The target is an HTH LytTR-type domain-containing protein from Eubacteriales.

Target sequence: MNVIVEEQEDLIEDQVVIYCREENQEIRKIKGFIKNINTKLCTSLDFKKVMITPDEIYYIESVDKKTFVYIKDKVLECSLKLYEIEDRFKEFSFFRANKSTIVNVMYIKDINILLNRNLLVTLESKEKITISRRNVKDFRKLIGWE

Starting antibody Fv, numbered sequentially along each chain: VH: EVQLVESGGGLVKPGGSLKLSCTASGFPFRIFRMSWVRQTPEKRLEWVAFIYPGGSSGYYPDTVKGRFTISRDNAENTLYLQMSSLKSEDTAIYYCARELFQVIDYWGLGTTLTVSS VL: DIQMTQSPSSLSASLGGRVTITCKASQDIGGDVAWYQHKPGKGPRLLIHYAYNLAPGIPSRFSGSGSGRDYSFSISNLEPEDVATYYCLQSYDGFSFGAGTKLELK

Predicted complex (target, then binder):
């Protein structure tokens, strides 16, 4: 099997192209490995590296320029900024609730409209996240609940 | 508008196999958890499978685990249910379903599977 | 493996009347109950989620209540379009449905 790497300065993101006579089991394994590279988020807890899938994440919060990732019963630190997480994981159910918070829509349990027209979102973990008024219209369109 | 359209139902003998498809439109399919739910001839509703937006793993009750595989193609906005080792108990109308707020908020029209000698 | 016991299995009521359907869970489910309307030839339709909350476009004559293990669903000011089968769903641990209630008009 031949492997070729070509650098192209104008790419928006890296690409992998597989040329094969047929998609056999070996090719499917390679394809699966490539897909898995972008399905994990590298985080840390007590100076130990922890790899998680975005499906485990309830929400992500930026506090004092640090990024915290909230999963069941744990808070993890991530070196990525919120916008980098959004860009990398576009295929997942993340929504930018406000300037400091990304919420995973899959874990939303309930929504209440606040007097200031923000939405108060209650997660499965019972934690509460505010979707700011400026983002409410986009959120309603995303879920089809207008 | 949210639309879910199932296809691929039919008549199958016990021990046979069949693959159901569901085409989704009117929403960003790739970010929603999706499920299959079936209605038995006795009019009971039973959950069959769900799959996360990333599509890496399906989840199943014991009644179908090992026999059914849920999968999705986010590029084609399509949900699948591969069924094998079919039993008469699998006879049902199979609904494609979108999940939101930990419930099913939209259902398809259903496609009928009959497992009979 | 949470069971939902739905009552009654069928009921008949007059136009403009009120009906109540109940579901009892085999354990505390924390309000994780939804209610569905199902008409022949169509997929089920979400009416109520999280025990109390109306889904989009559902009129306020539909309502839900309950806590713990005991949940109720009511329709007031019954209309001909309300003829259907109604199901409860628990979503606390997996999905389990009630057996359904067939509503007919007198």
């Amino acid at each position: 099997m031949n492997v070729i790497v070509e650098e192209q300065e104008d790419l928006i993101e890296d690409q992998v192209v597989i040329y094969c006579r047929e998609e056999n089991q070996e090719i499917r394994k390679i394809k699966g490995f490539i897909k898995n590279i972008n399905t994990k988020l590298c985080t840390s807890l007590d100076f130990k590296k922890v790899m998680i899938t975005p499906d485990e994440i309830y929400y992500i919060e930026s506090v004092d320029k640090k990024t915290f990732v909230y999963i069941k019963d744990k808070v993890l630190e991530c070196s990525l900024k919120l916008y980098e997480i959004e860009d990398r994981f576009k295929e997942f159910s993340f929504f930018r609730a406000n300037k400091s918070t990304i919420v995973n829509v899959m874990y939303i349990k309930d929504i209440n409209i606040l007097l200031n027209r923000n939405l108060l979102v209650t997660l499965e973990s019972k934690e509460k996240i505010t979707i700011s008024r400026r983002n409410v219209k986009d959120f309603r369109k995303l879920i089809g609940w207008e | 508008e949210v639309q879910l359209v199932e296809s691929g139902g039919g008549l199958v003998k016990p021990g046979g196999s069949l693959k159901l498809s569901c085409t989704a439109s009117g929403f960003p399919f790739r970010i929603f958890r999706m499920s299959w739910v079936r209605q038995t001839p006795e009019k009971r509703l039973e959950w069959v499978a769900f799959i996360y937006p990333g599509g890496s793993s399906g989840y199943y009750p014991d009644t179908v685990k090992g026999r059914f595989t849920i999968s999705r193609d986010n590029a084609e906005n399509t949900l699948y249910l591969q069924m094998s080792s079919l039993k008469s108990e699998d006879t049902a109308i199979y609904y494609c379903a979108r999940e939101l707020f930990q419930v099913i908020d939209y259902w398809g029209l259903g496609t009928t599977l009959t497992v009979s000698s | 493996d949470i069971q939902m016991t739905q009552s009654p299995s069928s009921l008949s009521a007059s136009l403009g009347g009120r009906v109540t359907i109940t579901c009892k869970a085999s354990q505390d489910i924390g309000g994780d109950v939804a209610w569905y309307q199902h008409k022949p030839g169509k997929g089920p339709r979400l009416l109520i989620h999280y025990a109390y909350n109306l889904a989009p476009g559902i009129p306020s004559r539909f309502s839900g209540s309950g806590s713990g293990r005991d949940y109720s669903f009511s329709i007031s000011n019954l209309e001909p379009e309300d003829v259907a089968t109604y199901y409860c769903l628990q979503s606390y641990d997996g999905f389990s449905f009630g057996a359904g209630t067939k509503l007919e008009l007198k």

All structures and effects on binding described here come from computation rather than experiment.

## Variant 1: VH Q102M

The VH Q102M variant appears, in the prediction, to bind the target less strongly than the starting design, which remains the template. In CDR-H3, Q102 lies against target E124, whereas the methionine variant cannot be docked with confidence. A polar side chain may suit this acidic neighbor better than a thioether.

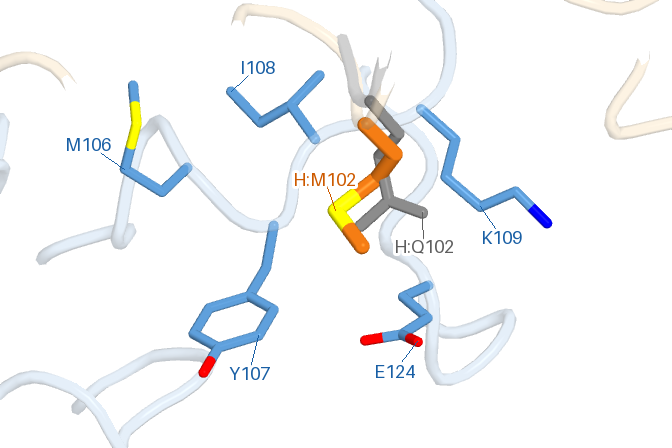
VH Q102M near target K109 and E124, with the old side chain in gray, the new one in orange and target residues in blue. Throughout, dashed lines are the polar contacts of just the one model drawn; the discussion ignores those that don't recur across predictions.

## Variant 2: VH R30Y and F101V

Combining VH R30Y and F101V hurts predicted binding, and neither is kept. R30 in CDR-H1 touches target E91, while F101 in CDR-H3 covers target I108, K109, I111, I143 and W145. No reliable complex emerges. Valine may be too short for this largely hydrophobic patch, but the mutations are not separated here.

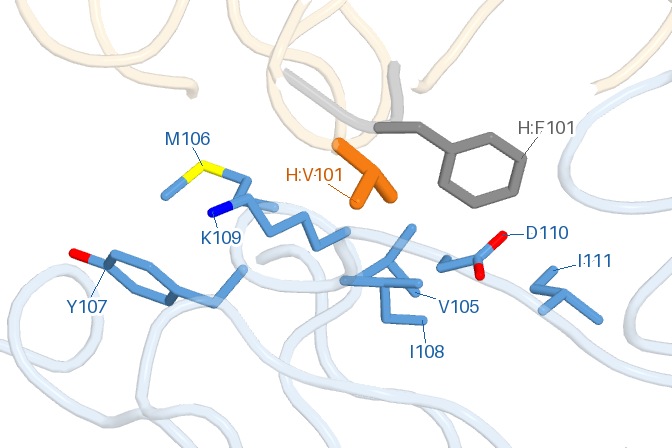
VH F101V, overlaid on the template's pose, near target I108, K109 and I111.

## Variant 3: VL Y50E

With VL Y50E, the binder's modelled hold on the target is weaker, and the template stands. Y50 in CDR-L2 rests on the target strand residues K109 and D110. The variant's placement is uncertain, but repulsion between glutamate and D110 could outweigh any attraction to K109.

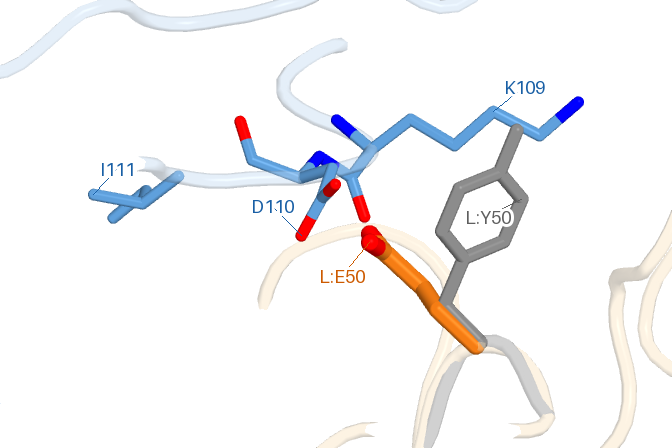
VL Y50E, overlaid on the template's pose, beside target K109 and D110.

## Variant 4: VH Y52W, VH L100H and VL D32E

The variant with VH Y52W, VH L100H and VL D32E is predicted to bind less strongly and is set aside. In the template, VH Y52 contacts target D55 and M106, VH L100 contacts target I143 and W145, and VL D32 forms a salt bridge with target K109. A bulkier ring, a polar group on a nonpolar surface or a longer acid could each be responsible; no dependable pose is available to distinguish them.

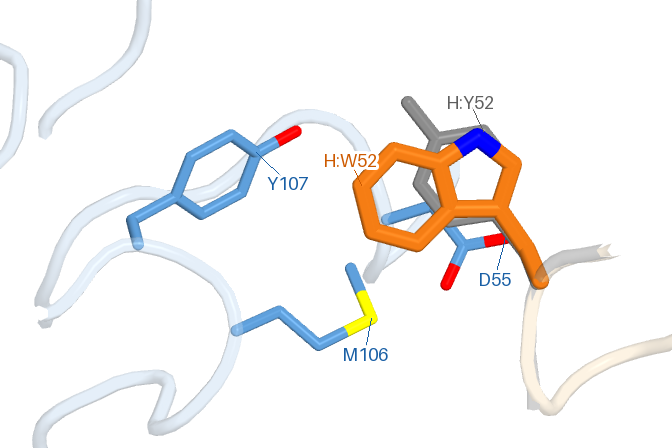
VH Y52W, overlaid on the template's pose, near target D55 and M106.

## Variant 5: VH G54P, VH Y106F and VL N53I

Together, VH G54P, VH Y106F and VL N53I lower computed binding and are not retained. VH G54 only grazes target F92, as VH Y106 does target G144 and W145, while VL N53 hydrogen-bonds to target D110. The variant's binding mode is unresolved. Isoleucine cannot make that side-chain bond and proline may strain CDR-H2, so either could contribute.

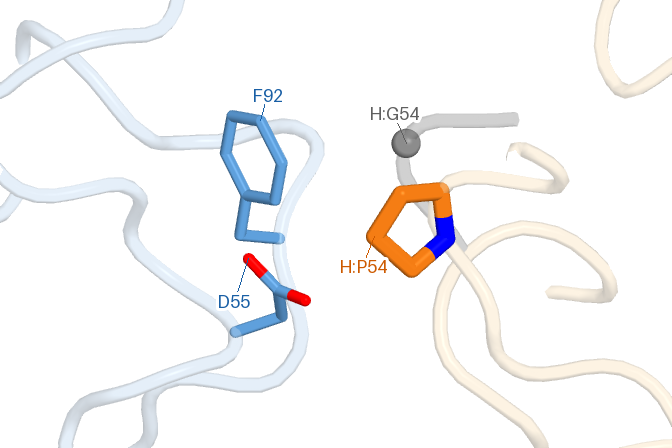
VH G54P near target D55 and F92.

## Variant 6: VH R30Y and G54Q

In the VH R30Y/G54Q variant, the predicted grip on the target is stronger, making it the new template. Y30 lies against target E91, as arginine did. Q54 turns a marginal contact into packing on target F92 and a hydrogen bond to the E91 backbone. VH I31 loses contact with target F92, and VH F101 with target I143.

The new contacts suggest a role for Q54, although neither mutation is tested alone. The tolerance of Y30 here also points toward F101V as the liability in variant 2.

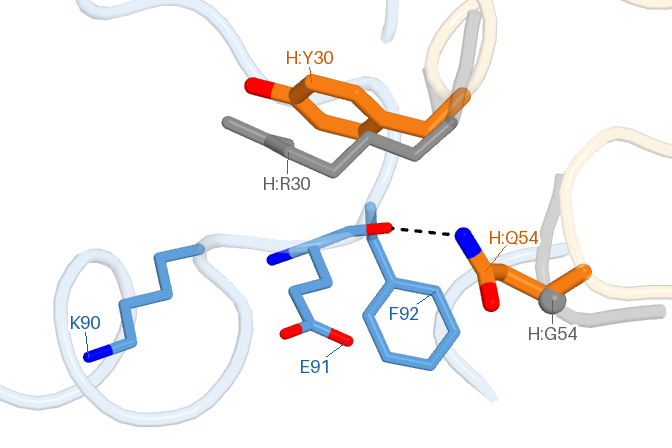
VH R30Y and G54Q beside target K90, E91 and F92.

## Variant 7: VH I31V

It seems from the model that VH I31V binds less strongly than the template, so isoleucine stays. I31 in CDR-H1 makes a backbone hydrogen bond to target S93 and packs against S93, V105 and L142. The variant cannot be placed reliably. Valine has the same backbone but one carbon fewer, and probably underfills the site.

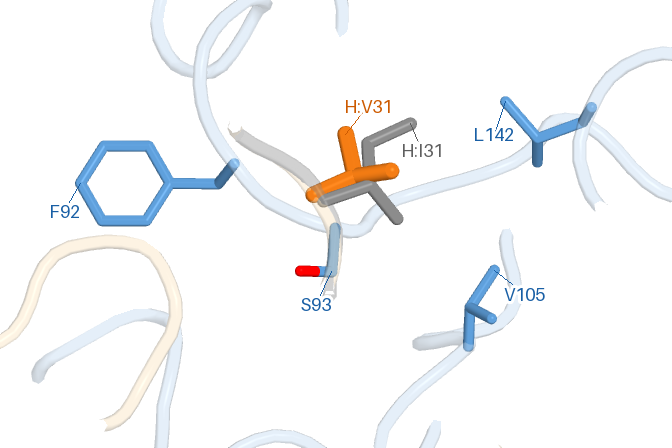
VH I31V, overlaid on the template's pose, among target S93, V105 and L142.

## Variant 8: VL Y50A

VL Y50A neither helps nor hurts predicted binding and is not adopted. The ring's packing on target K109 and D110 gives way to a faint contact with D110, while VH Q102 gains contact with K109. The ring thus appears dispensable, suggesting that Y50E suffers from its added charge.

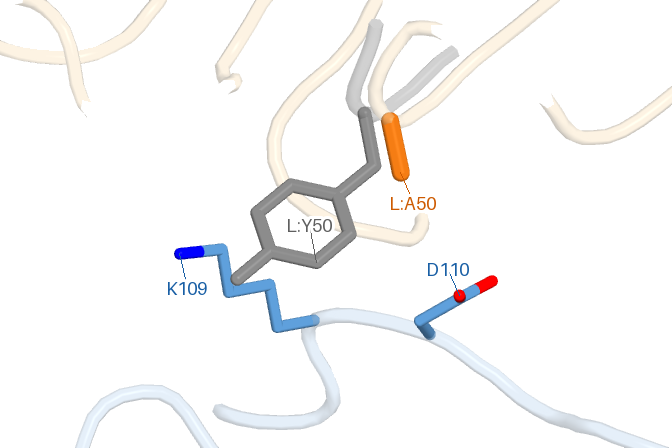
VL Y50A beside target K109 and D110.

## Variant 9: VH Q102R

With VH Q102R, the computed hold is essentially unchanged, and glutamine is kept. In this template, Q102 both touches and hydrogen-bonds to target E124. Arginine packs on E124 and target K109 without that bond, and VH F101 regains target I143. The positive charge sits close to K109, which may cancel any benefit from approaching E124.

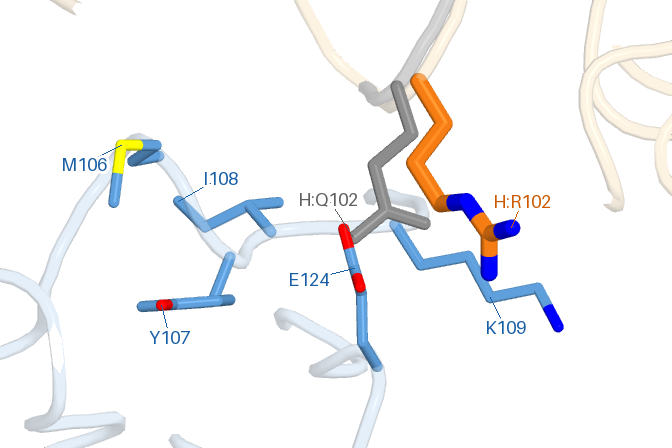
VH Q102R near target K109 and E124.

## Variant 10: VH P28T

The VH P28T variant is predicted to bind more strongly and becomes the template. Proline in CDR-H1 scarcely reaches the target helix residue L142; threonine packs against it and forms a backbone-to-backbone hydrogen bond. Proline has no amide hydrogen to donate, so freeing the backbone plausibly explains the gain.

Elsewhere, VH V2, F101 and Q102 gain contacts with target G144, D110 and K109, respectively. VH L100 leaves target I143, and VL Y50 leaves target D110.

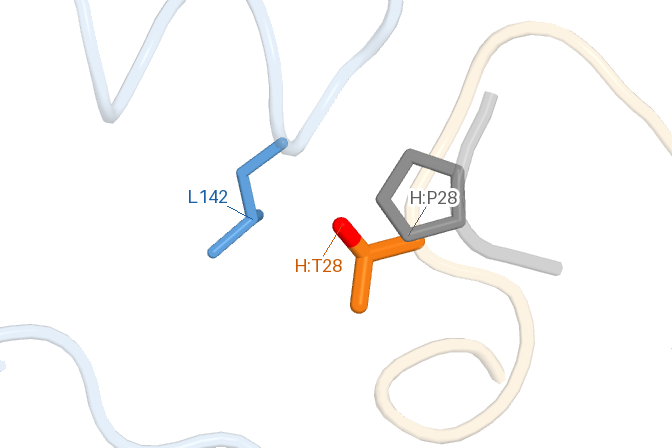
VH P28T beside target L142.

## Variant 11: VH I31W, VH P53Q and VL P56E

The combination of VH I31W, VH P53Q and VL P56E sharply reduces predicted binding and is discarded. VH I31 occupies the site at target S93, V105 and L142, VH P53 packs on target M106, and VL P56 on target W145. The variant yields no trustworthy pose. Tryptophan may be too large, or polar replacements for the prolines may disrupt loop shape and nonpolar packing.

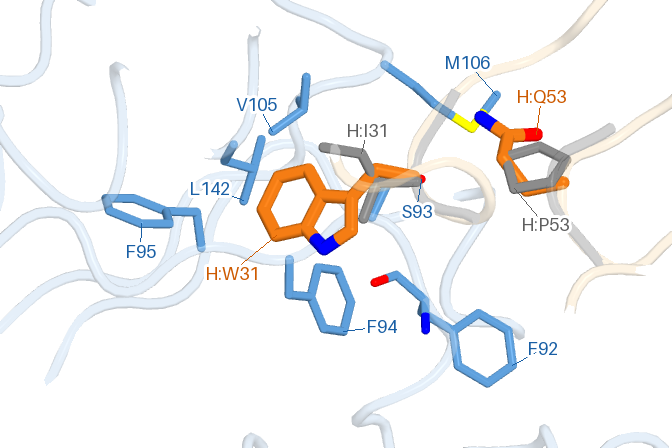
VH I31W and P53Q, overlaid on the template's pose, near target S93, V105, M106 and L142.

## Variant 12: VH I31Y

In the VH I31Y variant, the modelled hold is stronger, and the mutation is carried forward. Tyrosine preserves the backbone hydrogen bond to target S93 and the packing on S93, V105 and L142. It also reaches the target strand residue F94, packing against it and hydrogen-bonding to its backbone. The site appears to reward a longer side chain with a polar tip, consistent with the predicted loss for valine.

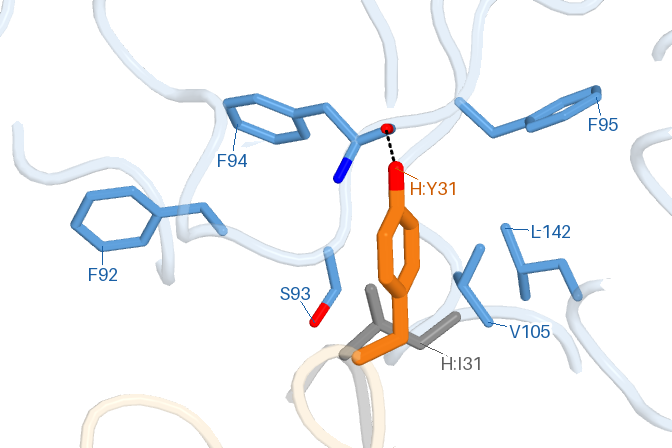
VH I31Y among target S93, F94, V105 and L142.

## Variant 13: VH G26R

VH G26R seems to bind about as strongly as the template in the prediction, and glycine remains. Either residue merely brushes target K141 and G144, and the variant loses the contact between VH F27 and target I143. This edge of CDR-H1 probably offers arginine little to engage.

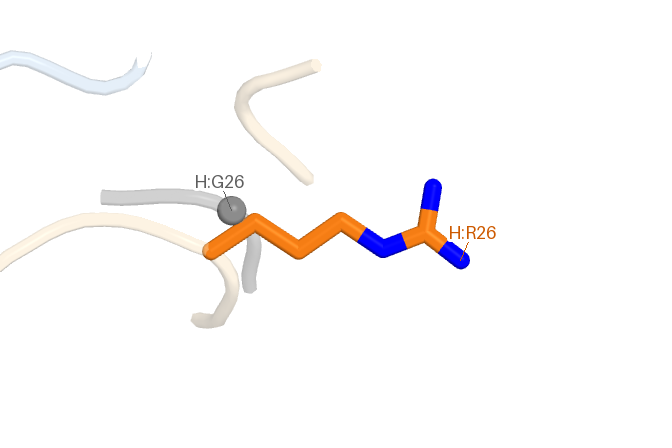
VH G26R, with no target residue close enough to be drawn.

## Variant 14: VH F27L and Y52R

Pairing VH F27L with Y52R greatly impairs computed binding, and both are dropped. F27 packs on target I143, whereas leucine makes no lasting contact. Y52 packs on target M106, whereas arginine only skims M106 and D55.

VH T28 also loses its backbone bond to target L142, VH F32 its packing on L142, and VH V2 its contact with target G144. New contacts from VH Y30, R33 and L100 to target F92, M106 and I143, respectively, evidently do not compensate. CDR-H1 may have shifted, but neither mutation can be singled out.

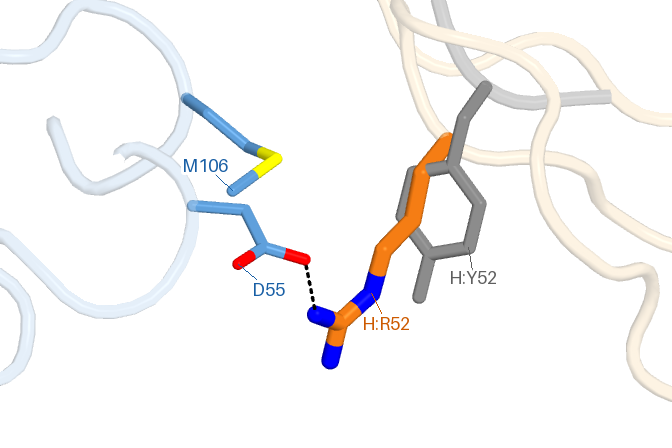
VH Y52R near target D55 and M106.

## Variant 15: VH R98N

With VH R98N, the predicted hold is far weaker, so arginine is retained. R98, at the base of CDR-H3, hydrogen-bonds to the backbone of target I143 at the end of a helix, where exposed carbonyls suit a positive donor. The variant's pose is uncertain, but neutral asparagine is probably too short to supply this bond.

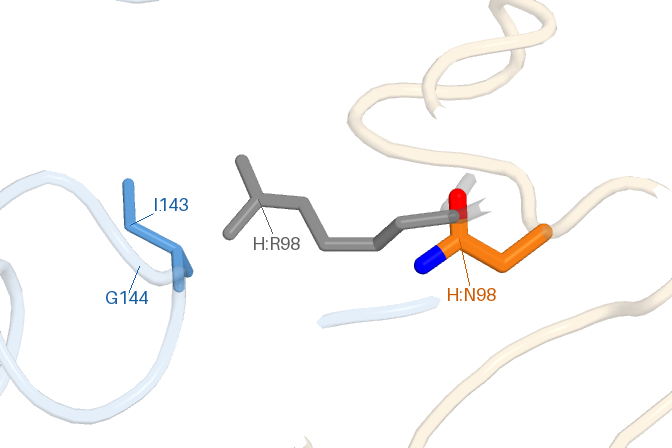
VH R98N near target I143 and G144.

## Variant 16: VH L100F, VH F101L and VL D93S

The variant carrying VH L100F, VH F101L and VL D93S is expected to bind more strongly and replaces the template. VH L100 hardly touches target V105, but F100 packs against target V105, I108, I111 and I143. VH L101 keeps the phenylalanine's contacts with target K109, D110 and I111, giving up I108. VL position 93 makes no persistent contact before or after.

VH Q102 trades its hydrogen bond to target E124 for one to the I108 backbone. VH F27 loses target I143, and VL H49 loses a bond to the target K109 backbone. Moving the ring to position 100 likely fills the hydrophobic patch better, although no mutation is isolated.

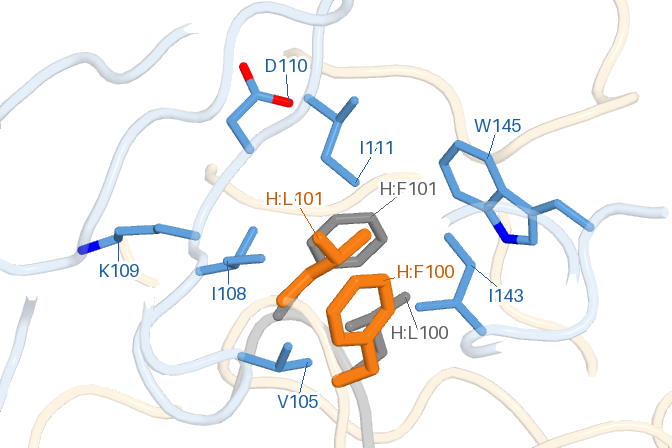
VH L100F and F101L against target V105, I108, K109, D110, I111 and I143.

## Variant 17: VH F32M

VH F32M markedly weakens predicted binding and is not kept. F32 in CDR-H1 spans target V105, L142 and I143, while methionine reaches only I143. VH Y31 also loses its backbone bond to target S93, and VL H49 its packing on target D110. The rigid ring probably both covers this surface and steadies the loop.

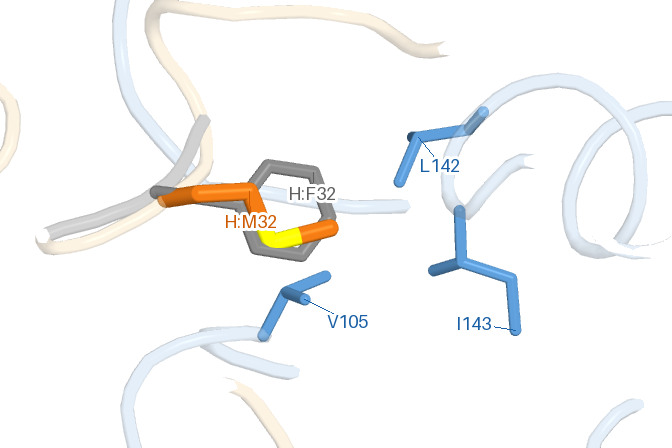
VH F32M beside target V105, L142 and I143.

## Final design and target preferences

Variant 16 is the best design overall, with a confidently modelled interface and far stronger predicted binding than the start. It carries VH P28T, R30Y, I31Y, G54Q, L100F and F101L, plus VL D93S.

Final sequence: VH: EVQLVESGGGLVKPGGSLKLSCTASGFTFYYFRMSWVRQTPEKRLEWVAFIYPQGSSGYYPDTVKGRFTISRDNAENTLYLQMSSLKSEDTAIYYCAREFLQVIDYWGLGTTLTVSS VL: DIQMTQSPSSLSASLGGRVTITCKASQDIGGDVAWYQHKPGKGPRLLIHYAYNLAPGIPSRFSGSGSGRDYSFSISNLEPEDVATYYCLQSYSGFSFGAGTKLELK

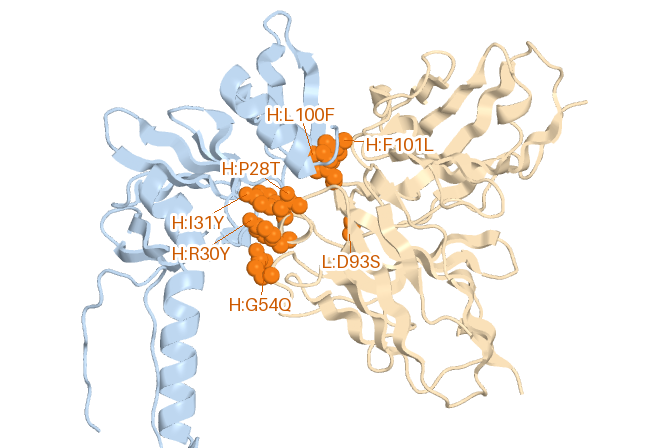
The final complex, with the target in pale blue, the binder in pale orange and side chains that differ from the start as orange spheres.

The predictions favor broad coverage of the hydrophobic surface formed by target V105, I108, I111, L142 and I143, using tyrosine at VH 31, phenylalanine at VH 32 and 100, and leucine at VH 101. They also favor hydrogen bonds to the target backbone: from VH T28 to L142, Y31 to S93 and F94, R98 to I143, and Q102 to M106 and I108.

Around this core, the favored design keeps VH Y30 and Q54 on the target K90–F92 loop, VH Y52 and P53 on target M106, and VL P56 on target W145. VL D32 pairs with target K109 and VL N53 with target D110. These positions are never varied alone, so their preferences are less certain.

The predictions argue against proline at VH 28, valine at VH 31, methionine at VH 32 or 102, a short neutral residue at VH 98, and an acid at VL 50 beside target D110.